# Tuning an antibody against an Imm50 family immunity protein

The target is an Imm50 family immunity protein from Pseudomonas: MSVVRFMNPQALTAMYDEIPSFVGAEVLEVVFKQDGPSIFVRFMTKEKPLKKPSRWPSVYDVVHVQISFGAVEVLSFSKWGRGNIVLETSGFLLDGREGLRLNFENQCRLEFSYDWARVESINYGLIGEP

The starting antibody Fv, numbered sequentially along each chain: VH: QVQLVQSGAEVKKPGSSVKVSCKASGYSFNVDTIHWVRQAPGQGLEWMGEILIFIDFTDYNQRFKGRVTITADESTSTAYMELSSLRSEDTAVYYCARQIERPYYFMVIWGQGTLVTVSS VL: DIVMTQTPLSLSVTPGQPASISCRSSQSLVRKNVLTSLHWYLQKPGQSPQLLIYEVSKRFSGVPDRFSGSGSGTDFTLKISRVEAEDVGVYYCMQGTYLPYTFGQGTKLEIK

A model of the two together, with the target as the first chain:
Amino acid sequence: MSVVRFMNPQALTAMYDEIPSFVGAEVLEVVFKQDGPSIFVRFMTKEKPLKKPSRWPSVYDVVHVQISFGAVEVLSFSKWGRGNIVLETSGFLLDGREGLRLNFENQCRLEFSYDWARVESINYGLIGEP
Amino acid sequence: QVQLVQSGAEVKKPGSSVKVSCKASGYSFNVDTIHWVRQAPGQGLEWMGEILIFIDFTDYNQRFKGRVTITADESTSTAYMELSSLRSEDTAVYYCARQIERPYYFMVIWGQGTLVTVSS
Amino acid sequence: DIVMTQTPLSLSVTPGQPASISCRSSQSLVRKNVLTSLHWYLQKPGQSPQLLIYEVSKRFSGVPDRFSGSGSGTDFTLKISRVEAEDVGVYYCMQGTYLPYTFGQGTKLEIK
């Protein structure tokens, strides 16, 4: 997500130093909300932070990052399925608005314009657990 | 009405510790970030650290080298800052300040300040 | 640590006249994929700091339009087009782009 300008980037840079690309992460959930309109995307990555919250266990498998996008206009969403592994993230401009394109290994594609992006949560995870 | 209310003034001896509380009211405590900033008499502002409550993460100004500990109790909507191994140079007003995540404003709401005096 | 240098450190202004405060960072506050986190605060006598300008140039809710912020990179400016008696206090710039977050030394504004 190095192409996205977050409102609250310190949520990621405090833990990761740089905003992660999330290439190779799996998108487990996309939620479209009429309020905004907004999109919530939950990434699961094996990329571990340089600094973790002290309450996290010393051993964990993955990190879940939920990101929301506000005032969105969905341009395309196709071929959502199992194993939506991020292949590429691309930024663009459309009519003066920021846009994000997510291309996945399974040929899923999510593309939208937005006004802001926000980190909603960062949590550890264990493989095989929800 | 959104407010941050801090604990009262304290007088401490060198080498001791102080724990300042910051109680939030009028909003959801667990979705924001609380910063701690101090101001020595007649001096400017110095950032001490933060707790990002919504992701359960703390970060500190390394100038304090582990002397500062920031915690939060969500059940009482209270953040705490503890400064250990106090020195006379630590005499200051200590502020908590709220960073609002929705909408995003950096240190927009400040507590009233807590004077900590360190003297022998 | 990024040093934030304010000039002047003290400013005495006749009511109704303009005022300008400079803030310079020791390194660029431009960070890839991060909005420039440069803010201005006013600390009125005996009070806690209050937010005036956020993200370089955006006025916080309720702040009069006589206050404006500008700048980029390392050089930032707060302007007051017409100083009023209620504007008395110490003005601080602050950067939140890189840890640790740092404030300028403050600029004391007084009425002549």
């Amino acid at each position: 997500m190095s192409v996205v300008r977050f409102m609250n980037p310190q949520a990621l840079t405090a833990m990761y130093d740089e905003i992660p690309s999330f290439v190779g992460a799996e998108v487990l959930e996309v939620v479209f909300k009429q309020d905004g309109p907004s999109i919530f995307v939950r990434f699961m990555t094996k990329e571990k932070p340089l600094k973790k919250p002290s309450r996290w266990p010393s051993v964990y498998d993955v990190v879940h990052v939920q990101i929301s996008f506000g005032a969105v206009e969905v341009l395309s969403f196709s071929k959502w399925g199992r194993g939506n592994i991020v292949l590429e993230t691309s930024g663009f401009l459309l009519d003066g608005r920021e846009g994000l394109r997510l291309n996945f290994e399974n040929q899923c594609r999510l593309e939208f314009s937005y006004d802001w992006a926000r980190v909603e949560s960062i949590n550890y995870g264990l493989i095989g657990e929800p | 009405q959104v407010q941050l209310v801090q604990s009262g003034a304290e007088v401490k001896k060198p080498g001791s510790s102080v724990k300042v509380s910051c109680k939030a009211s009028g909003y959801s405590f667990n979705v924001d970030t609380i910063h701690w900033v101090r101001q020595a008499p007649g001096q400017g502002l110095e950032w001490m650290g933060e707790i990002l409550i919504f992701i359960d993460f703390t970060d500190y100004n390394q100038r304090f080298k582990g002397r500062v500990t920031i915690t939060a109790d969500e059940s009482t909507s209270t953040a705490y800052m503890e400064l250990s191994s106090l020195r006379s140079e630590d005499t200051a007003v200590y502020y908590c300040a709220r960073q609002i995540e929705r909408p995003y404003y950096f240190m927009v709401i400040w507590g009233q300040g807590t004077l900590v005096t360190v003297s022998s | 640590d990024i040093v934030m240098t304010q000039t002047p450190l003290s400013l005495s202004v006749t009511p109704g006249q303009p005022a300008s405060i400079s803030c310079r960072s020791s390194q660029s506050l431009v960070r890839k994929n991060v909005l420039t986190s440069l803010h201005w605060y006013l600390q009125k006598p005996g009070q806690s700091p209050q937010l005036l300008i956020y993200e370089v140039s955006k006025r916080f809710s309720g702040v009069p339009d006589r206050f404006s912020g500008s700048g980029s990179g390392t050089d930032f400016t707060l302007k007051i087009s017409r100083v009023e008696a209620e504007d008395v206090g110490v003005y601080y710039c602050m950067q939140g782009t890189y840890l640790p977050y740092t404030f300028g030394q403050g600029t004391k504004l007084e009425i002549k």

All structures and outcomes here are computed predictions, and no binding has been measured.

## The heavy-chain loops

What does heavy-chain I55F do in CDR-H2?

Prediction: Binding is weaker, so the starting design remains the current lead. The isoleucine rests against target A11 and I122. A phenyl ring may be too bulky there, though the mutant cannot be placed reliably on the target.

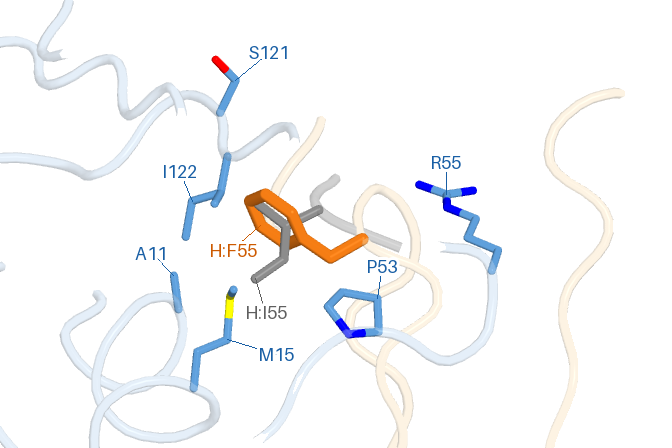
Heavy-chain I55F near target A11 and I122, with the old side chain gray, the new one orange and target residues blue. These views use one predicted model apiece and draw its polar contacts as dashes; the description keeps to bonds found in a majority of the models.

How does heavy-chain Q99S/R102H fare in CDR-H3?

Prediction: The pair is damaging and is dropped. Heavy-chain Q99 hydrogen-bonds to target Q10, while heavy-chain R102 forms a salt bridge with target E120, close to the like charge of target R118. Shorter side chains might miss these partners, but the mutant's pose is uncertain and neither substitution is tested alone.

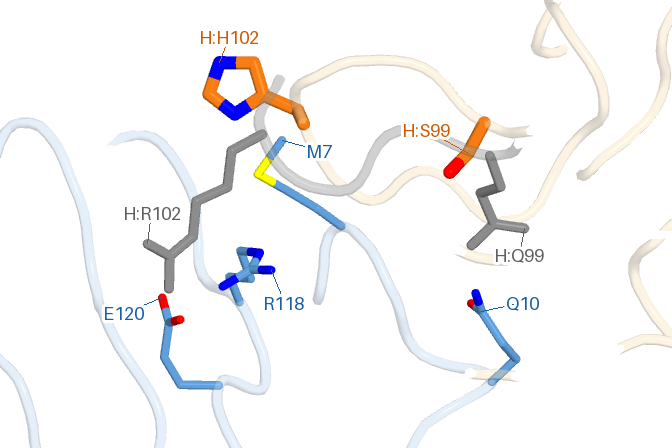
Heavy-chain Q99S/R102H with target M7, Q10, R118 and E120.

What follows from heavy-chain V31K in CDR-H1?

Prediction: Binding is stronger, and this mutant becomes the current lead. The valine has no consistent contact, whereas the lysine's backbone hydrogen-bonds to target R118. Heavy-chain R102 also gains packing against target M7 and W116, and heavy-chain Y104 against target P9, suggesting that the loops settle more closely.

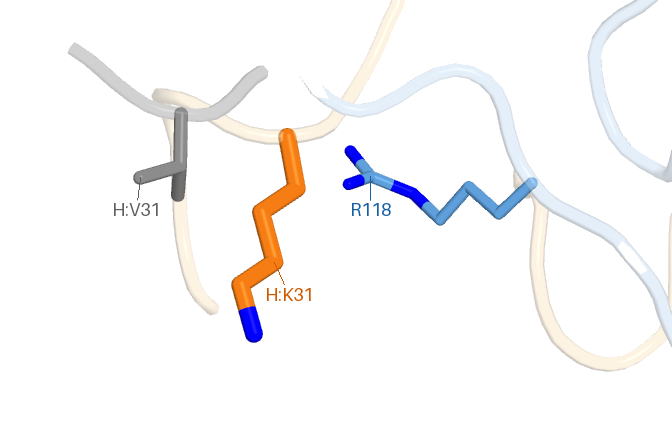
Heavy-chain V31K beside target R118.

## The salt bridge to target R118

What happens with heavy-chain F54Q/E101T?

Prediction: Binding is much weaker, and the current lead stands. Heavy-chain F54 lies against target A11, V119 and E120, and heavy-chain E101 pairs with target R118. The mutant gives up both an aromatic ring and a negative charge. It yields no dependable structure, and either loss could be responsible.

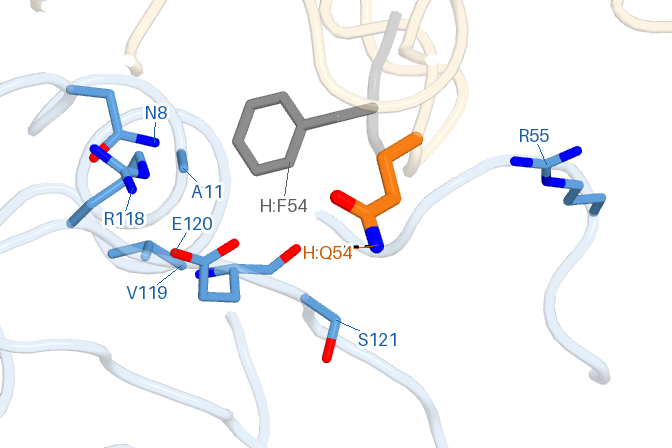
Heavy-chain F54Q among target A11, V119 and E120.

How about heavy-chain E101D with light-chain N33W?

Prediction: This combination is damaging and is set aside. In the current lead, the glutamate bridges to target R118 and the asparagine touches target S2. One substitution shortens the acid and the other adds a large ring, but the resulting contacts are unresolved.

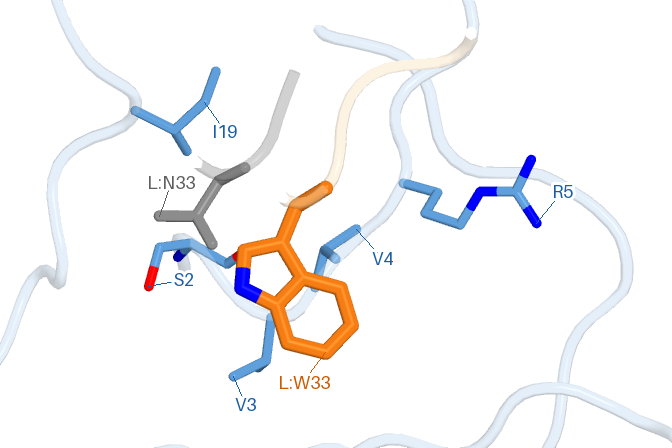
Light-chain N33W near target S2, V3 and V4.

Where does heavy-chain L52I/E101Q rank?

Prediction: It binds far more weakly than the current lead, which stays. The leucine contacts target Q10 and A11, and isoleucine branches closer to the backbone. Glutamine keeps the glutamate's size but cannot form its salt bridge with target R118. The mutant has no trustworthy pose, and the two effects cannot be separated.

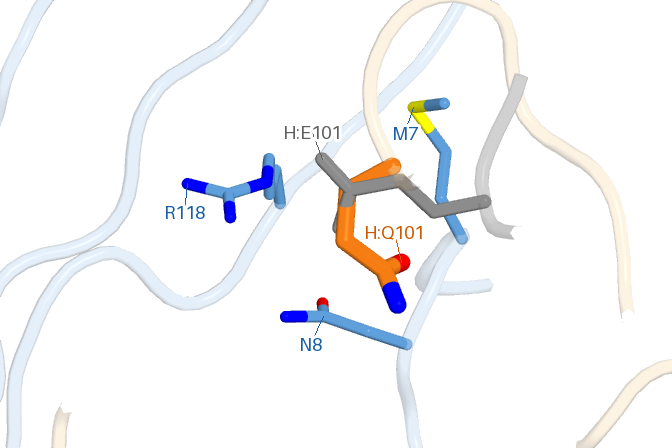
Heavy-chain E101Q with target M7, N8 and R118.

What does heavy-chain E101D do alone?

Prediction: It is tolerated, with binding about the same, and is not carried forward. Aspartate preserves the salt bridge to target R118, so charge seems to matter more than length. This also points to light-chain N33W as the likely problem in the earlier pair.

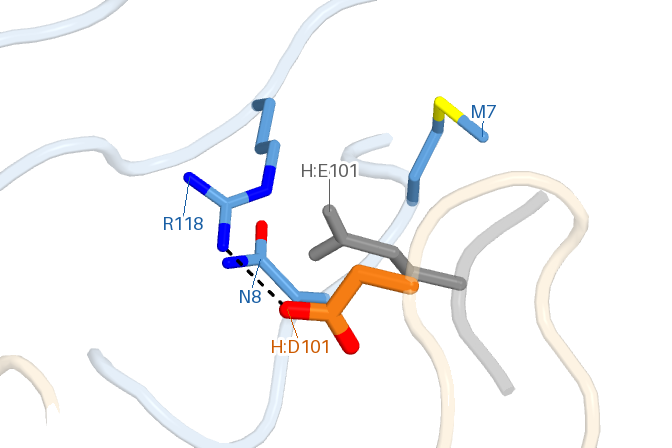
Heavy-chain E101D with target M7, N8 and R118.

## The edges of the interface

What is the effect of light-chain L99S in CDR-L3?

Prediction: It is advantageous and joins the current lead. The leucine only grazes target A14 and K51, and the serine makes no lasting contact. Light-chain N33 gains packing against target V3, while heavy-chain Y104 loses it against target P9. These small shifts do not clearly explain the gain.

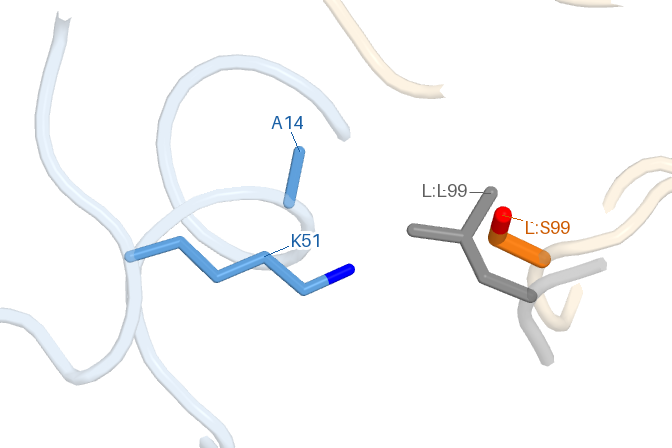
Light-chain L99S near target A14 and K51.

What if heavy-chain K31E reverses a charge?

Prediction: Binding is weaker, so the lysine stays. In the current lead it sits near the like-charged target R118, which might seem to invite an acid. Yet the glutamate finds no stable partner. Heavy-chain E101 gains a hydrogen bond from its backbone to target R118, and light-chain N33 reaches target I19, so the contacts leave the decline unexplained.

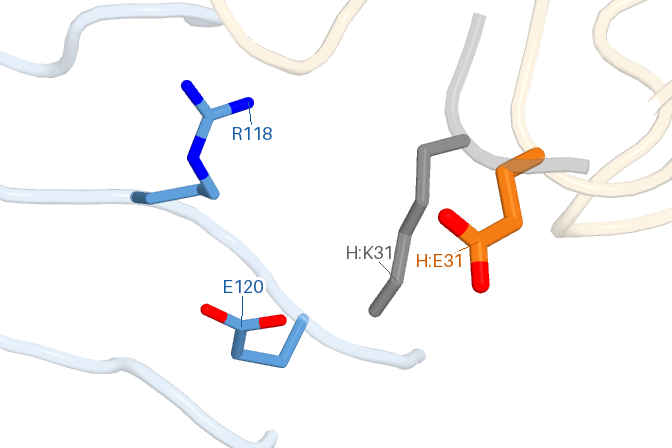
Heavy-chain K31E with target R118 and E120.

How does light-chain K32H compare?

Prediction: Binding is essentially unchanged, and the current lead keeps its lysine. That residue only brushes target S2, whereas histidine packs against it, and light-chain N33 adds a hydrogen bond to the backbone of target V3. These extra contacts at the target's N-terminus apparently add little.

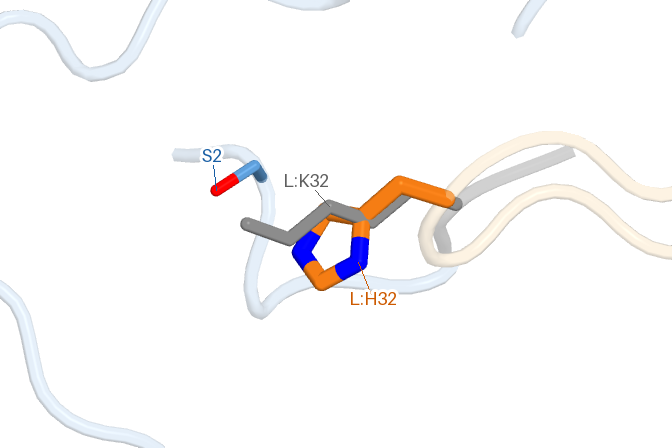
Light-chain K32H beside target S2.

## Around CDR-H2 and CDR-L1

What comes of heavy-chain F54I?

Prediction: It is severely damaging, and phenylalanine is retained. The ring covers target A11, V119 and E120, while the mutant's position is too uncertain to interpret. Since isoleucine is also hydrophobic, this site probably needs the breadth of a flat ring, which fits the F54Q/E101T result too.

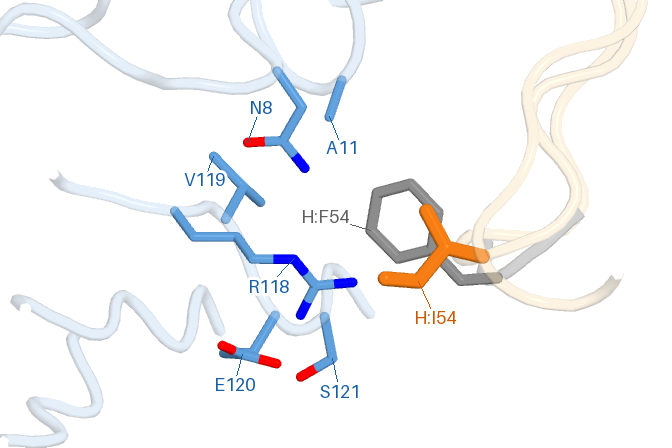
Heavy-chain F54I among target A11, V119 and E120.

How does heavy-chain T33V with light-chain L35D fare?

Prediction: Binding is much stronger, and both substitutions enter the current lead. The leucine merely leans on target R5, whereas aspartate meets its positive charge in a salt bridge. The threonine has no regular contact, and valine just reaches target Q10. Heavy-chain D59 also gains packing against target K51, and light-chain Y101 a hydrogen bond to target Q10. The salt bridge is a plausible cause, but neither substitution is tested alone.

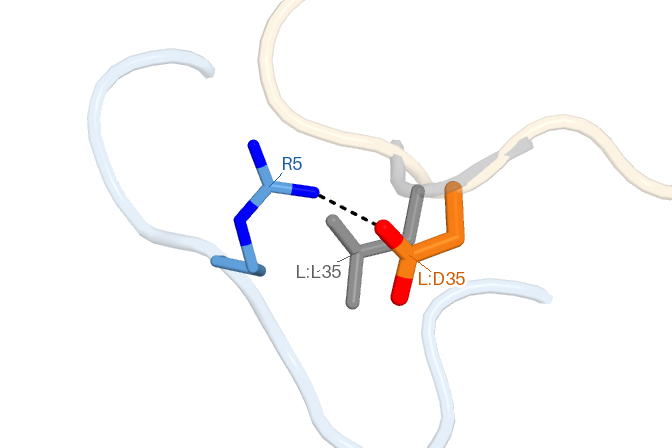
Light-chain L35D beside target R5.

What does heavy-chain I55Q bring?

Prediction: Binding is far weaker, and isoleucine stays. In the current lead it nestles against target S121 and I122. Glutamine leaves these for target A11, touching it and hydrogen-bonding to its backbone. Together with I55F, this suggests a preference for a compact hydrophobic side chain.

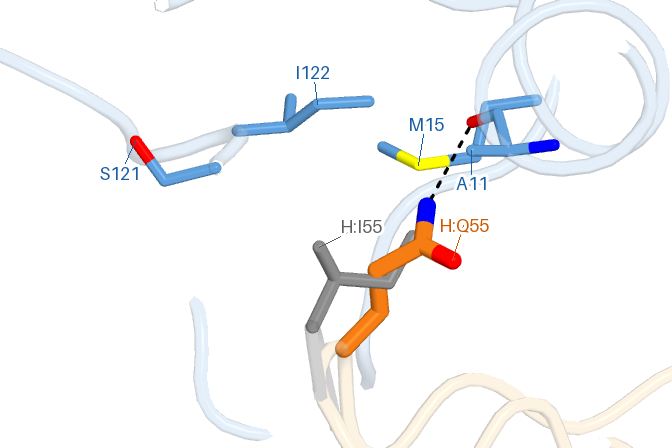
Heavy-chain I55Q with target A11, S121 and I122.

What happens with light-chain R31Y?

Prediction: The substitution is highly damaging and is discarded. Arginine forms salt bridges with target D17 and E18 and hydrogen-bonds to the D17 backbone. Tyrosine keeps the packing against target T13 and bonds to the backbone of target I19, but leaves the acidic pair unmatched, probably the main cost. Heavy-chain E101 also loses packing against target R118, as does light-chain N33 against target V3.

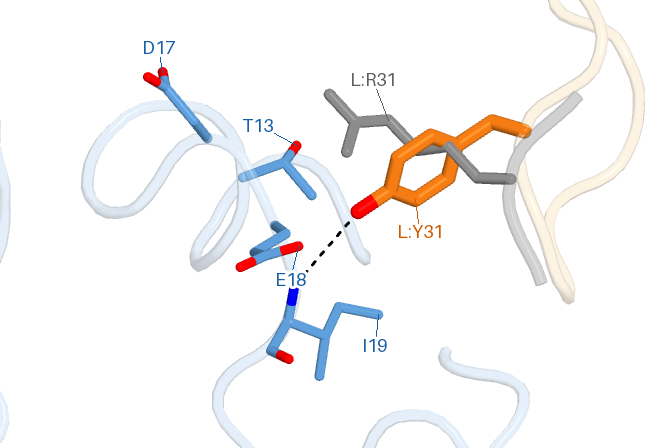
Light-chain R31Y with target T13, D17, E18 and I19.

Where does heavy-chain L52Y stand?

Prediction: Binding is much weaker, so the current lead is unchanged. Leucine rests on target Q10. Tyrosine touches more, spanning target Q10, A11 and A14 and hydrogen-bonding to the Q10 backbone. However, heavy-chain E50 and light-chain Y101 both lose their hydrogen bonds to target Q10, so the larger ring appears to disrupt a valuable polar network.

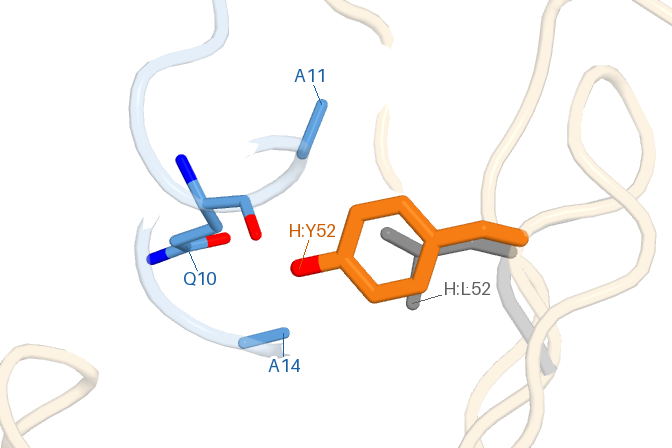
Heavy-chain L52Y with target Q10, A11 and A14.

What is the effect of heavy-chain V33S/I55Y?

Prediction: The pair is very damaging and is not kept. The valine lightly touches target Q10, and the isoleucine sits against target S121 and I122. No reliable pose emerges for the mutant. A poorly fitting tyrosine would agree with the other substitutions of heavy-chain I55, but the serine may contribute.

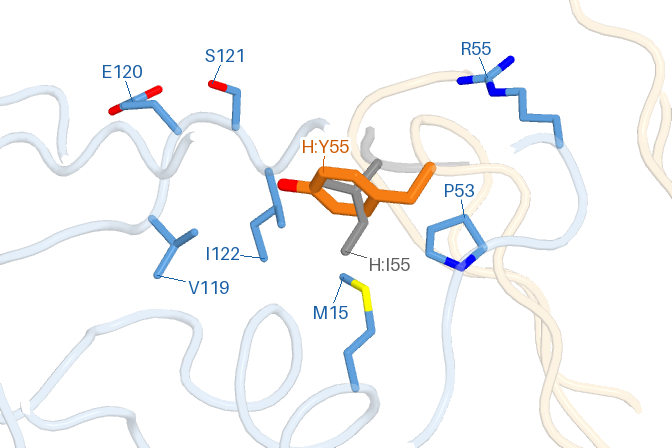
Heavy-chain I55Y near target M15, S121 and I122.

## The whole interface

The best design overall carries heavy-chain V31K/T33V and light-chain L35D/L99S, and its predicted binding is far stronger than that of the start, with a confidently modelled interface.

Its sequence: VH: QVQLVQSGAEVKKPGSSVKVSCKASGYSFNKDVIHWVRQAPGQGLEWMGEILIFIDFTDYNQRFKGRVTITADESTSTAYMELSSLRSEDTAVYYCARQIERPYYFMVIWGQGTLVTVSS VL: DIVMTQTPLSLSVTPGQPASISCRSSQSLVRKNVDTSLHWYLQKPGQSPQLLIYEVSKRFSGVPDRFSGSGSGTDFTLKISRVEAEDVGVYYCMQGTYSPYTFGQGTKLEIK

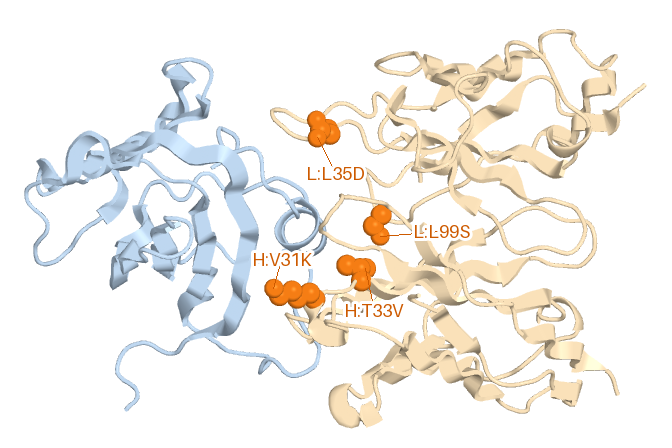
The final complex, with the target pale blue, the binder pale orange and side chains that differ from the start as orange spheres.

The predictions favor a closely fitted hydrophobic CDR-H2: heavy-chain L52 against target Q10, aromatic heavy-chain F54 against target A11 and E120, and compact heavy-chain I55 against target S121 and I122. Heavy-chain F57, never varied, covers target A14, M15 and K51 through P53.

They also favor complementary charges around this patch: an acid at heavy-chain 101 for target R118, arginine at light-chain 31 for target D17 and E18, and probably an acid at light-chain 35 for target R5. Heavy-chain D56 and D59, also unvaried, pair with target R55 and K51. At the edges, heavy-chain K31 and light-chain S99 are preferred, for less clear reasons.

The predictions argue against large rings at heavy-chain 52 and 55 and probably light-chain 33, glutamine at heavy-chain 55, and loss of the ring at heavy-chain 54. They favor preserving the hydrogen bonds from heavy-chain E50 and Q99 and light-chain Y101 to target Q10 over simply adding contacts.